# Design review: a minibinder for a Methanobrevibacter SseB-domain protein

Target, an SseB N-terminal domain-containing protein from Methanobrevibacter (possibly one domain of it): MEINIEELKKVTLYCPTYKVDDDMNFIAFGDENNFKIAVFTTEEKYEAGYEYLKLDQQEQEYSLYTTDMELFIELAVNDDGFSGLIVNLPEDNMIVDSEKLASLK

Starting binder, 77 residues: GRRVKVEIFEYEDTVEVEIEIDGVSYALFFPREDLPRVEELLRRRDYEALHALPPPPSLADPRGRGAAAFHYNLNRR

Modelled complex:
Amino acid sequence: MEINIEELKKVTLYCPTYKVDDDMNFIAFGDENNFKIAVFTTEEKYEAGYEYLKLDQQEQEYSLYTTDMELFIELAVNDDGFSGLIVNLPEDNMIVDSEKLASLK
Amino acid sequence: GRRVKVEIFEYEDTVEVEIEIDGVSYALFFPREDLPRVEELLRRRDYEALHALPPPPSLADPRGRGAAAFHYNLNRR
Repeated sequence: MEINIEELKKVTLYCPTYKVDDDMNFIAFGDENNFKIAVFTTEEKYEAGYEYLKLDQQEQEYSLYTTDMELFIELAVNDDGFSGLIVNLPEDNMIVDSEKLASLK
Repeated sequence: GRRVKVEIFEYEDTVEVEIEIDGVSYALFFPREDLPRVEELLRRRDYEALHALPPPPSLADPRGRGAAAFHYNLNRR
């Protein structure tokens, strides 16, 4: 299966998130100066990642947030700490770095 | 070109290894206690053995939320 860059921008992303007050938060790896966000390309991949990350064992309640790549393209342009996405843990574990994302703007 | 770039990130309970092979990058996670073994395999460039190591069972440990989870806030203002 071949995916071109323009279709990548339109990919639906399934993201584990949790809320604190009215704020929605992603799961990220790293620190505020160099972090990547965990996302999934299908619900099946999301469910596998949910189990892998043991999200049902956390104090926070994680819920599914769906969005598209545009959110992360904008993040890559606007937040120097954001270094990319980790896609489909654990099965695919591919990195889409922030430079690649920014190039899609 | 058979260019390989490797970065290692150490987190509370986990080590993340990022490997770029011919422009495609992957993230691998291992228990922090396995770091010496991971470093040995990386030094020997034995990526097949590295990939065969089991991932950490506690990547999302209650305190750790994976490698070094933190909150990225989507709201503005």

The site centered on two target strands. The binder's third strand paired with target N93 and I95, and its fourth with target M24, F26 and A28. Between them, binder F29 met the target's own F29, I86 and L89, while a binder loop reached the helix carrying target Y52 and L53.

All structures and outcomes here were computed rather than measured, and these computational predictions would take experiments to confirm. Each step mutated the parent sequence, the best binder up to that point, and was compared with it.

## The central patch and its loops

Step 1 combined F29->K, L59->Y, P62->H and G66->E. Binder F29 had rested on target F29, I86 and L89, and L59 on target Y52 and L53; P62 only grazed target Q57 and Q58, and G66 target F29. The variant ranked far worse, with no reliable binding pose. A lysine among hydrophobic side chains was a plausible cause, though any of the mutations could have contributed.

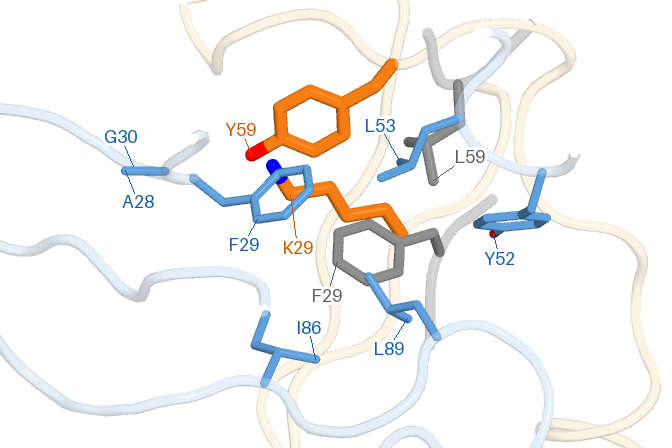
L59->Y and F29->K overlaid on the parent's pose near target F29, Y52, L53, I86 and L89, with old side chains gray, new ones orange and target residues blue. Throughout, dashed lines are the polar contacts of just the one model drawn; some don't hold up in repeat predictions, and the text doesn't count them.

Step 2 paired Y11->Q with P56->F. Binder Y11 had lain against target G30, and P56 had brushed target Y52. The calculation strongly disfavored the pair and could not place the binder with confidence. Losing a flat ring over glycine, or a proline that stiffened the loop, may have been responsible.

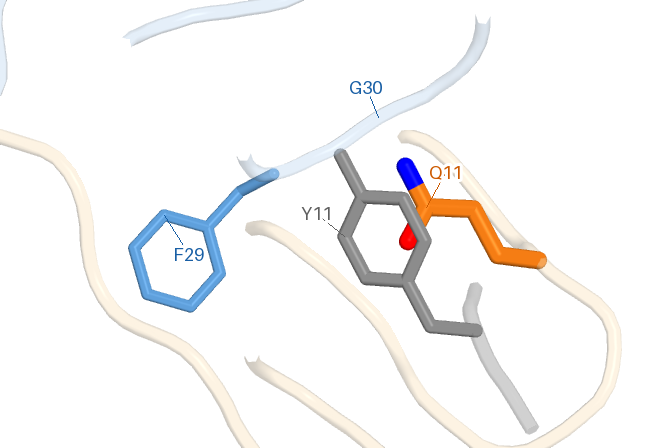
Y11->Q overlaid on the parent's pose, beside target F29 and G30.

## The paired strands

Step 3 made L74->I, where the leucine had shared a backbone hydrogen bond with target M24 and packed against target M24, F26, Y65 and L71. It ranked about level with the parent sequence and was not adopted. Isoleucine kept the bond and the M24 and F26 packing but lost Y65 and L71, suggesting that those further contacts were dispensable.

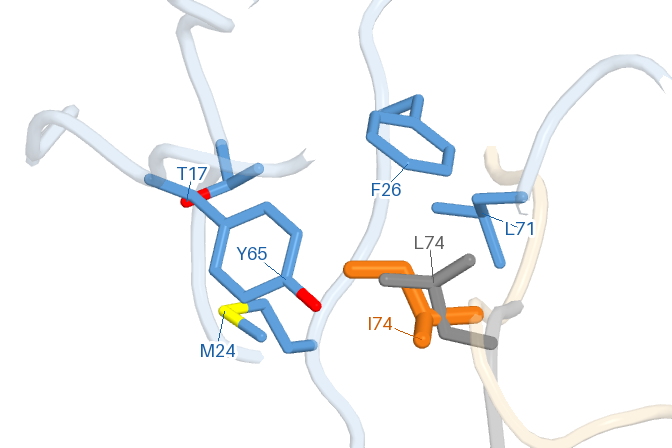
L74->I with target M24, F26, Y65 and L71.

Step 4 tested E18->L. The glutamate had lain against target K36 and I95 and formed a salt bridge with K36. The mutation was predicted to destabilize the complex, and no dependable pose emerged. Leucine could offer packing but no charge, so the missing salt bridge was the likely reason.

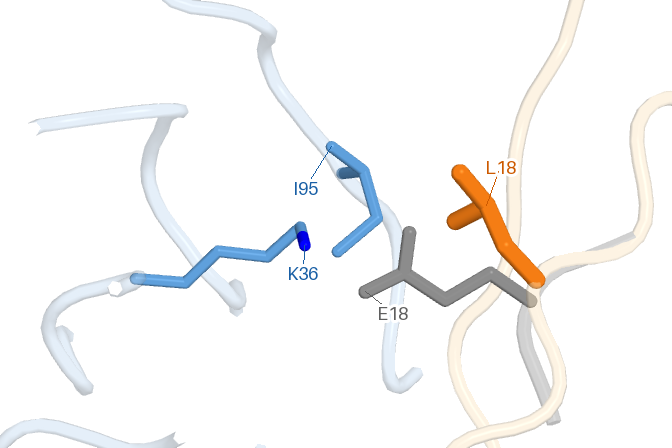
E18->L beside target K36 and I95.

Step 5 introduced S25->A, F29->L, R65->F and A68->L. Binder S25 had paired with and packed against target I95, and F29 had occupied the central hydrophobic patch. R65 had skimmed target Q58, and A68 target A28, F29 and G30. The set underperformed in silico and left the pose uncertain. The smaller side chain at binder position 29 may have covered the patch less well, but this step could not isolate it.

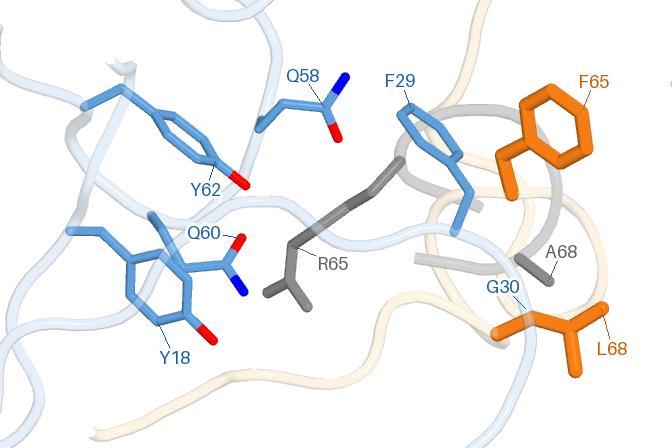
A68->L and R65->F near target F29, G30, Q58, Q60 and Y62.

Step 6 made A27->S, F29->W, A67->E and A68->K. Binder A27 had hydrogen-bonded through its backbone to target N93 and nestled against target I86 and I95. Binder F29 and A67 had both contacted target F29, which A68 only grazed. A large destabilization of the complex was predicted, without a trustworthy pose. Polar groups beside a greasy surface, or crowding by tryptophan, could have explained it. The starting binder remained the parent sequence.

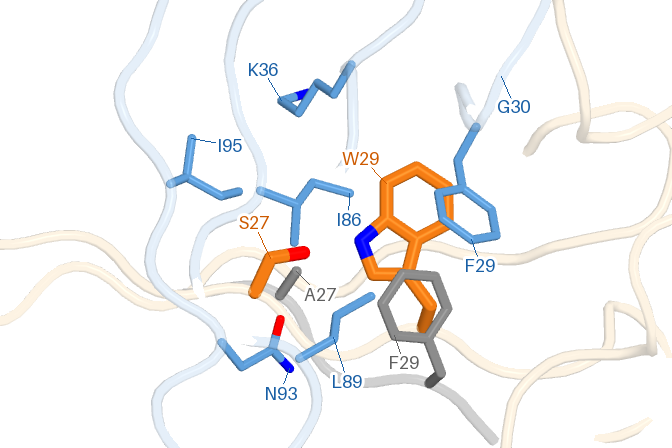
A27->S and F29->W among target F29, I86, L89, N93 and I95.

## Around target Y52 and F29

Step 7 combined E16->R and P54->Q. Binder E16 had only just reached target I86, and P54 had no lasting target contact. The pair ranked better and became the parent sequence. Binder Q54 hydrogen-bonded to target Y52, as did the backbone of P55, while P56 and P57 packed against that ring and L59 left it. The loop's closer fit may have outweighed placing R16 near the like charge of target K36, although neither mutation was tested alone.

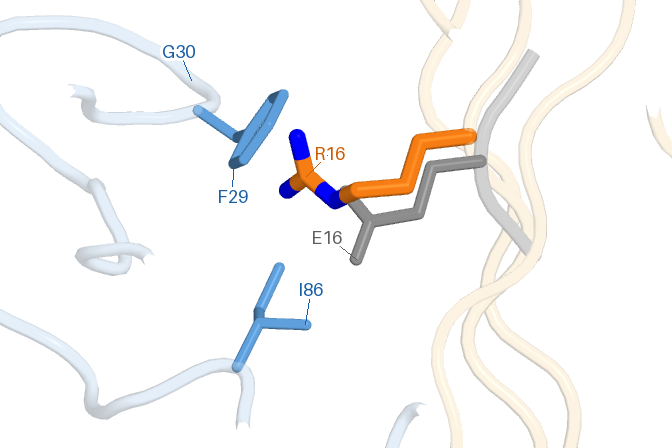
E16->R near target F29, G30 and I86.

Step 8 tried H51->Y in the binder's second helix, where histidine had made only glancing contact with target N93. The calculation disfavored it. Tyrosine gained a hydrogen bond to the backbone of target P90, and binder V24 met target M94, so the contacts did not explain the decline.

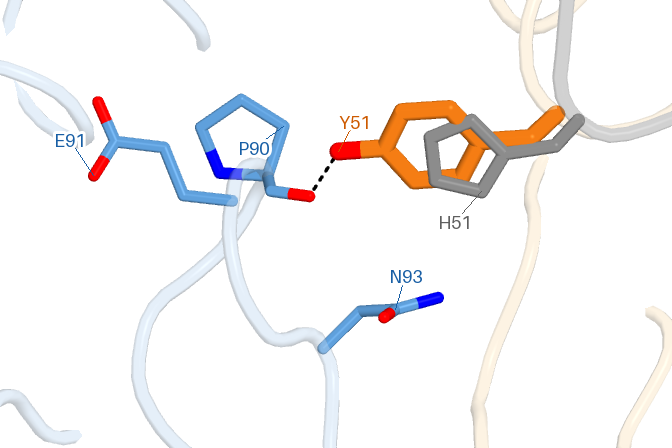
H51->Y beside target P90, E91 and N93.

Step 9 made A69->Y on the fourth strand, where alanine had packed against target F29. This variant ranked worse. Tyrosine contacted the same residue, while the hydrogen bond from binder Q54 to target Y52 disappeared. The larger ring may have fitted poorly with the binder's loop as it then stood.

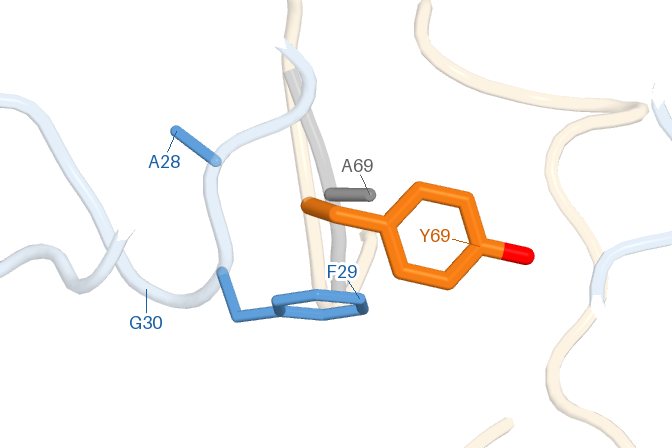
A69->Y next to target A28, F29 and G30.

Step 10 brought together Y11->Q, Q54->M, R76->K and R77->K. Binder Y11 had covered target G30 and Q54 had bonded to target Y52; neither terminal arginine had a steady partner. The variant underperformed by a wide margin in silico, and its placement was unreliable. Methionine could not reproduce the glutamine's hydrogen bond. Y11->Q, shared with step 2, was also a suspect, but was never isolated.

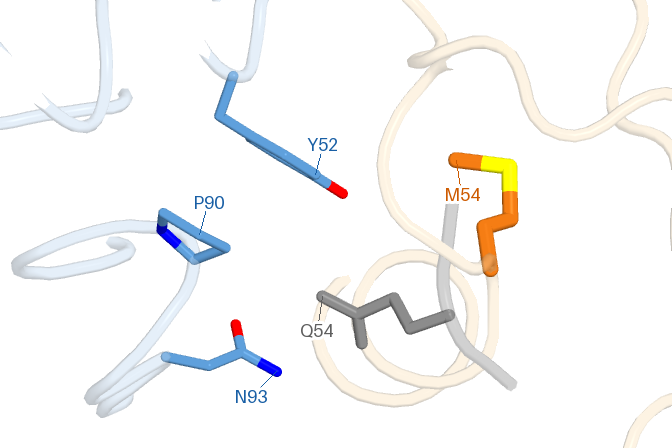
Q54->M near target Y52, P90 and N93.

Step 11 combined L42->I, R45->G, P55->E and A69->Y. Binder L42 and R45 had made no regular target contact, P55 had bonded through its backbone to target Y52, and A69 had touched target F29. The calculation strongly favored the set, and it became the parent sequence. Binder Y69 packed against target F29, and L59 gained target F29 and L53. E55 only brushed target Y52, Q54 lost its bond to it, and I42 and G45 stayed off the interface.

Since A69->Y alone had ranked worse, the gain depended on at least one of its companions. Removing the proline may have let the loop settle around the new ring. The Q54 bond was lost in both steps, so it was a poor guide to the outcome.

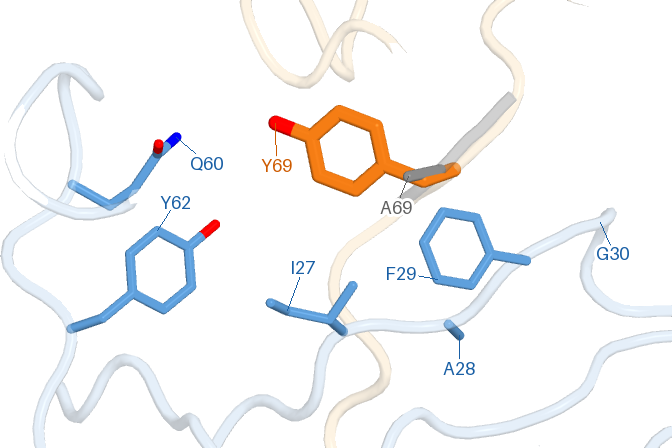
A69->Y among target I27, A28, F29, G30, Q60 and Y62.

## The third strand

Step 12 tested P31->L, at a binder position without any persistent target contact. It outperformed the parent sequence in silico and was carried forward. Leucine did not engage the target either, and binder L59 lost its contact with target F29, so the interface offered no explanation. Restoring a backbone NH by removing proline might have suited the strand.

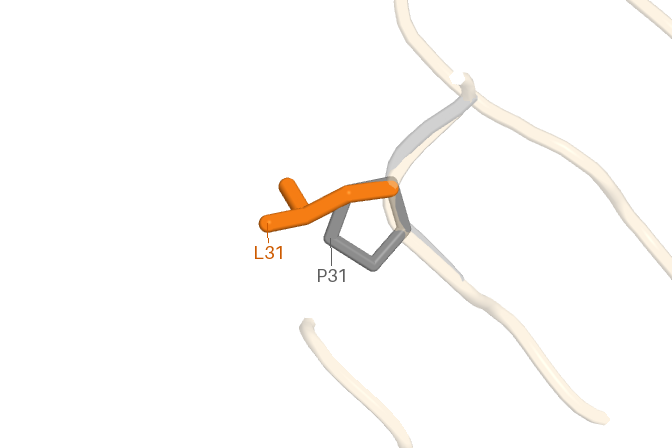
P31->L, with no target residue close enough to be drawn.

Step 13 made F29->L alone. The binder's phenylalanine had been packing against target F29 and L89. The mutation was predicted to destabilize the complex. Leucine kept target F29 but not L89; binder P57 also lost target Y52 and L53, and E18 its packing on target K36. New hydrogen bonds from binder H51 to the target backbone at P90 and E91, and contact between binder P56 and target L53, evidently did not compensate. The phenyl ring probably spanned the patch better.

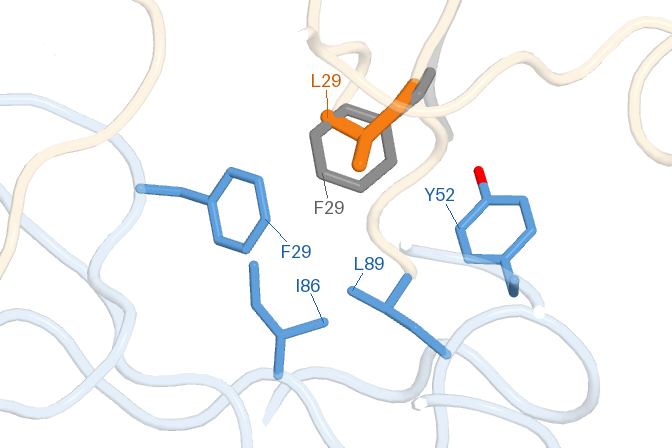
F29->L with target F29, Y52, I86 and L89.

## The fourth strand and its neighbors

Step 14 introduced F9->T, F29->L, P56->A and L74->A. Binder F9 had grazed target N34, F29 had packed on target F29 and L89, and P56 on target Y52. L74 had paired with target M24 and touched target M24, F26 and L71. The variant ranked far worse and yielded no credible pose. Every side chain shrank, so the step probably added further packing losses to the cost already seen for F29->L.

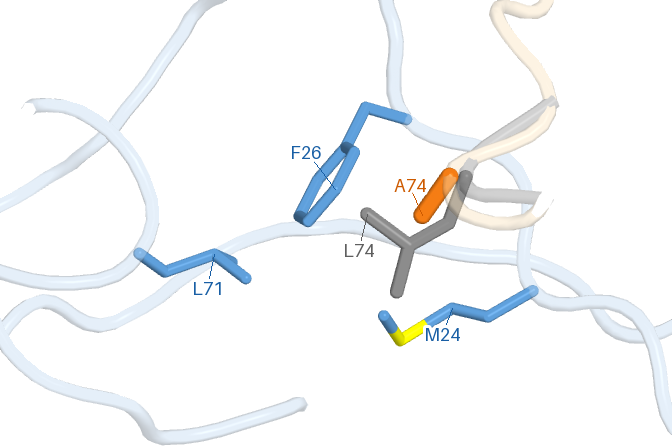
L74->A beside target M24, F26 and L71.

Step 15 paired E18->Y with Y72->H. Binder E18 had packed on target K36 and I95 and held the salt bridge to K36. Y72 had paired with target F26, packed against target F35 and L75, and hydrogen-bonded to target D79. The pair was predicted to destabilize the complex greatly. The new tyrosine kept the packing but lost the salt bridge, and H72 merely skimmed target N25. Binder H71 lost target Y62, while L59 gained target F29 and Y69 target A28. Both mutations removed specific interactions, and either could have dominated.

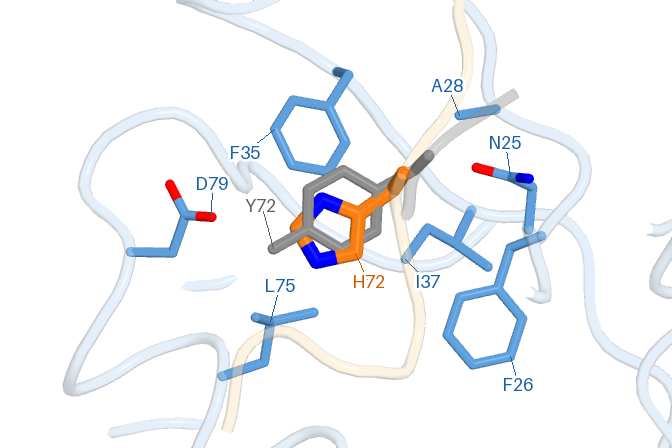
Y72->H with target F26, F35, L75 and D79.

Step 16 made A68->L, where alanine had shared a backbone hydrogen bond with target G30. The calculation showed no clear preference, and the parent sequence was retained. Leucine preserved the bond and, along with binder L59, added packing on target F29. That extra hydrophobic contact apparently counted for little.

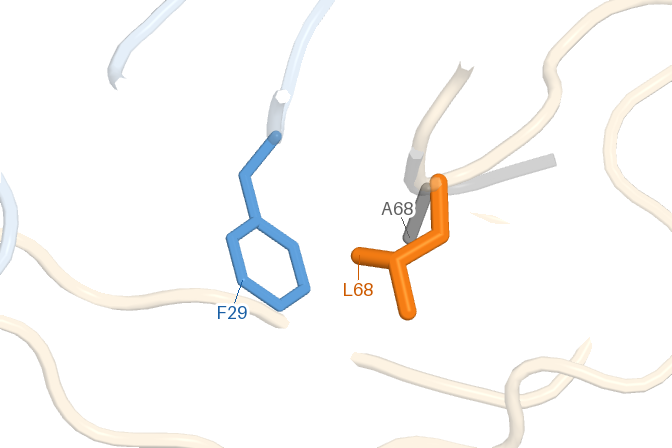
A68->L beside target F29.

Step 17 tried Y69->L, replacing a ring that had rested on target F29. It underperformed in silico. Leucine contacted target I27 instead, which suggested that, with this version of the loop, tyrosine was the better partner for target F29.

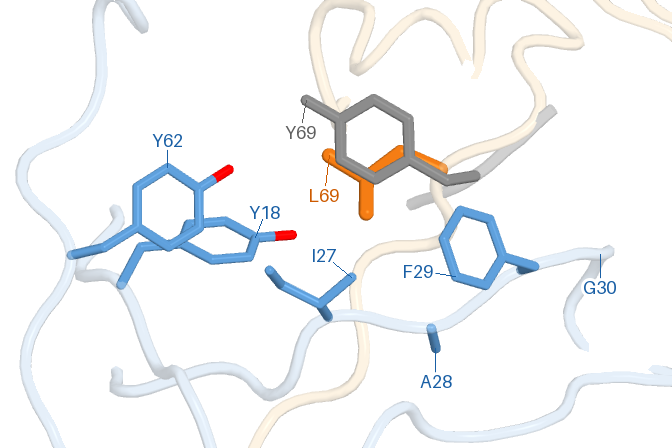
Y69->L near target I27, A28, F29 and Y62.

## The resulting design

The best design came from step 12 and carried E16->R, P31->L, L42->I, R45->G, P54->Q, P55->E and A69->Y. It ranked far better than the start, with a confidently predicted interface.

Final binder: GRRVKVEIFEYEDTVRVEIEIDGVSYALFFLREDLPRVEELIRRGDYEALHALQEPPSLADPRGRGAAYFHYNLNRR

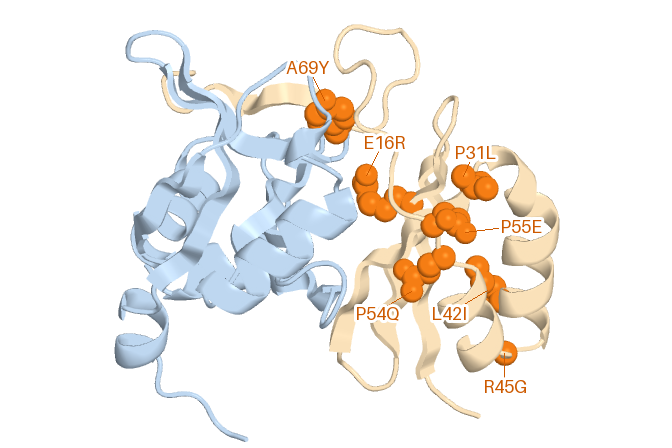
The final complex, with the target pale blue, the binder pale orange and side chains that differ from the start as orange spheres.

## What the predictions favored

The best model kept both strand pairings: binder S25 and A27 with target I95 and N93, and binder A68, F70, Y72 and L74 with target G30, A28, F26 and M24. Target F29 was surrounded by binder R16, F29, P57 and Y69, while binder P56, P57 and L59 covered target Y52 and L53.

The clearest predicted preferences were for phenylalanine at binder position 29 and glutamate at 18, opposite target K36. Tyrosine beat leucine at binder position 69, but helped only alongside other mutations. Binder position 74 accepted leucine or isoleucine, and 68 alanine or leucine. Leucine was favored over proline at binder position 31, away from the interface. Evidence from combined mutations also supported keeping binder Y72, which reached target F35, L75 and D79, and more tentatively binder Y11.

The calculations argued against removing the K36 salt bridge, shrinking the rings on target F29 and, less certainly, putting charged or polar groups into the hydrophobic patch. Extra peripheral contacts, such as those from tyrosine at binder position 51, did not by themselves improve predicted binding.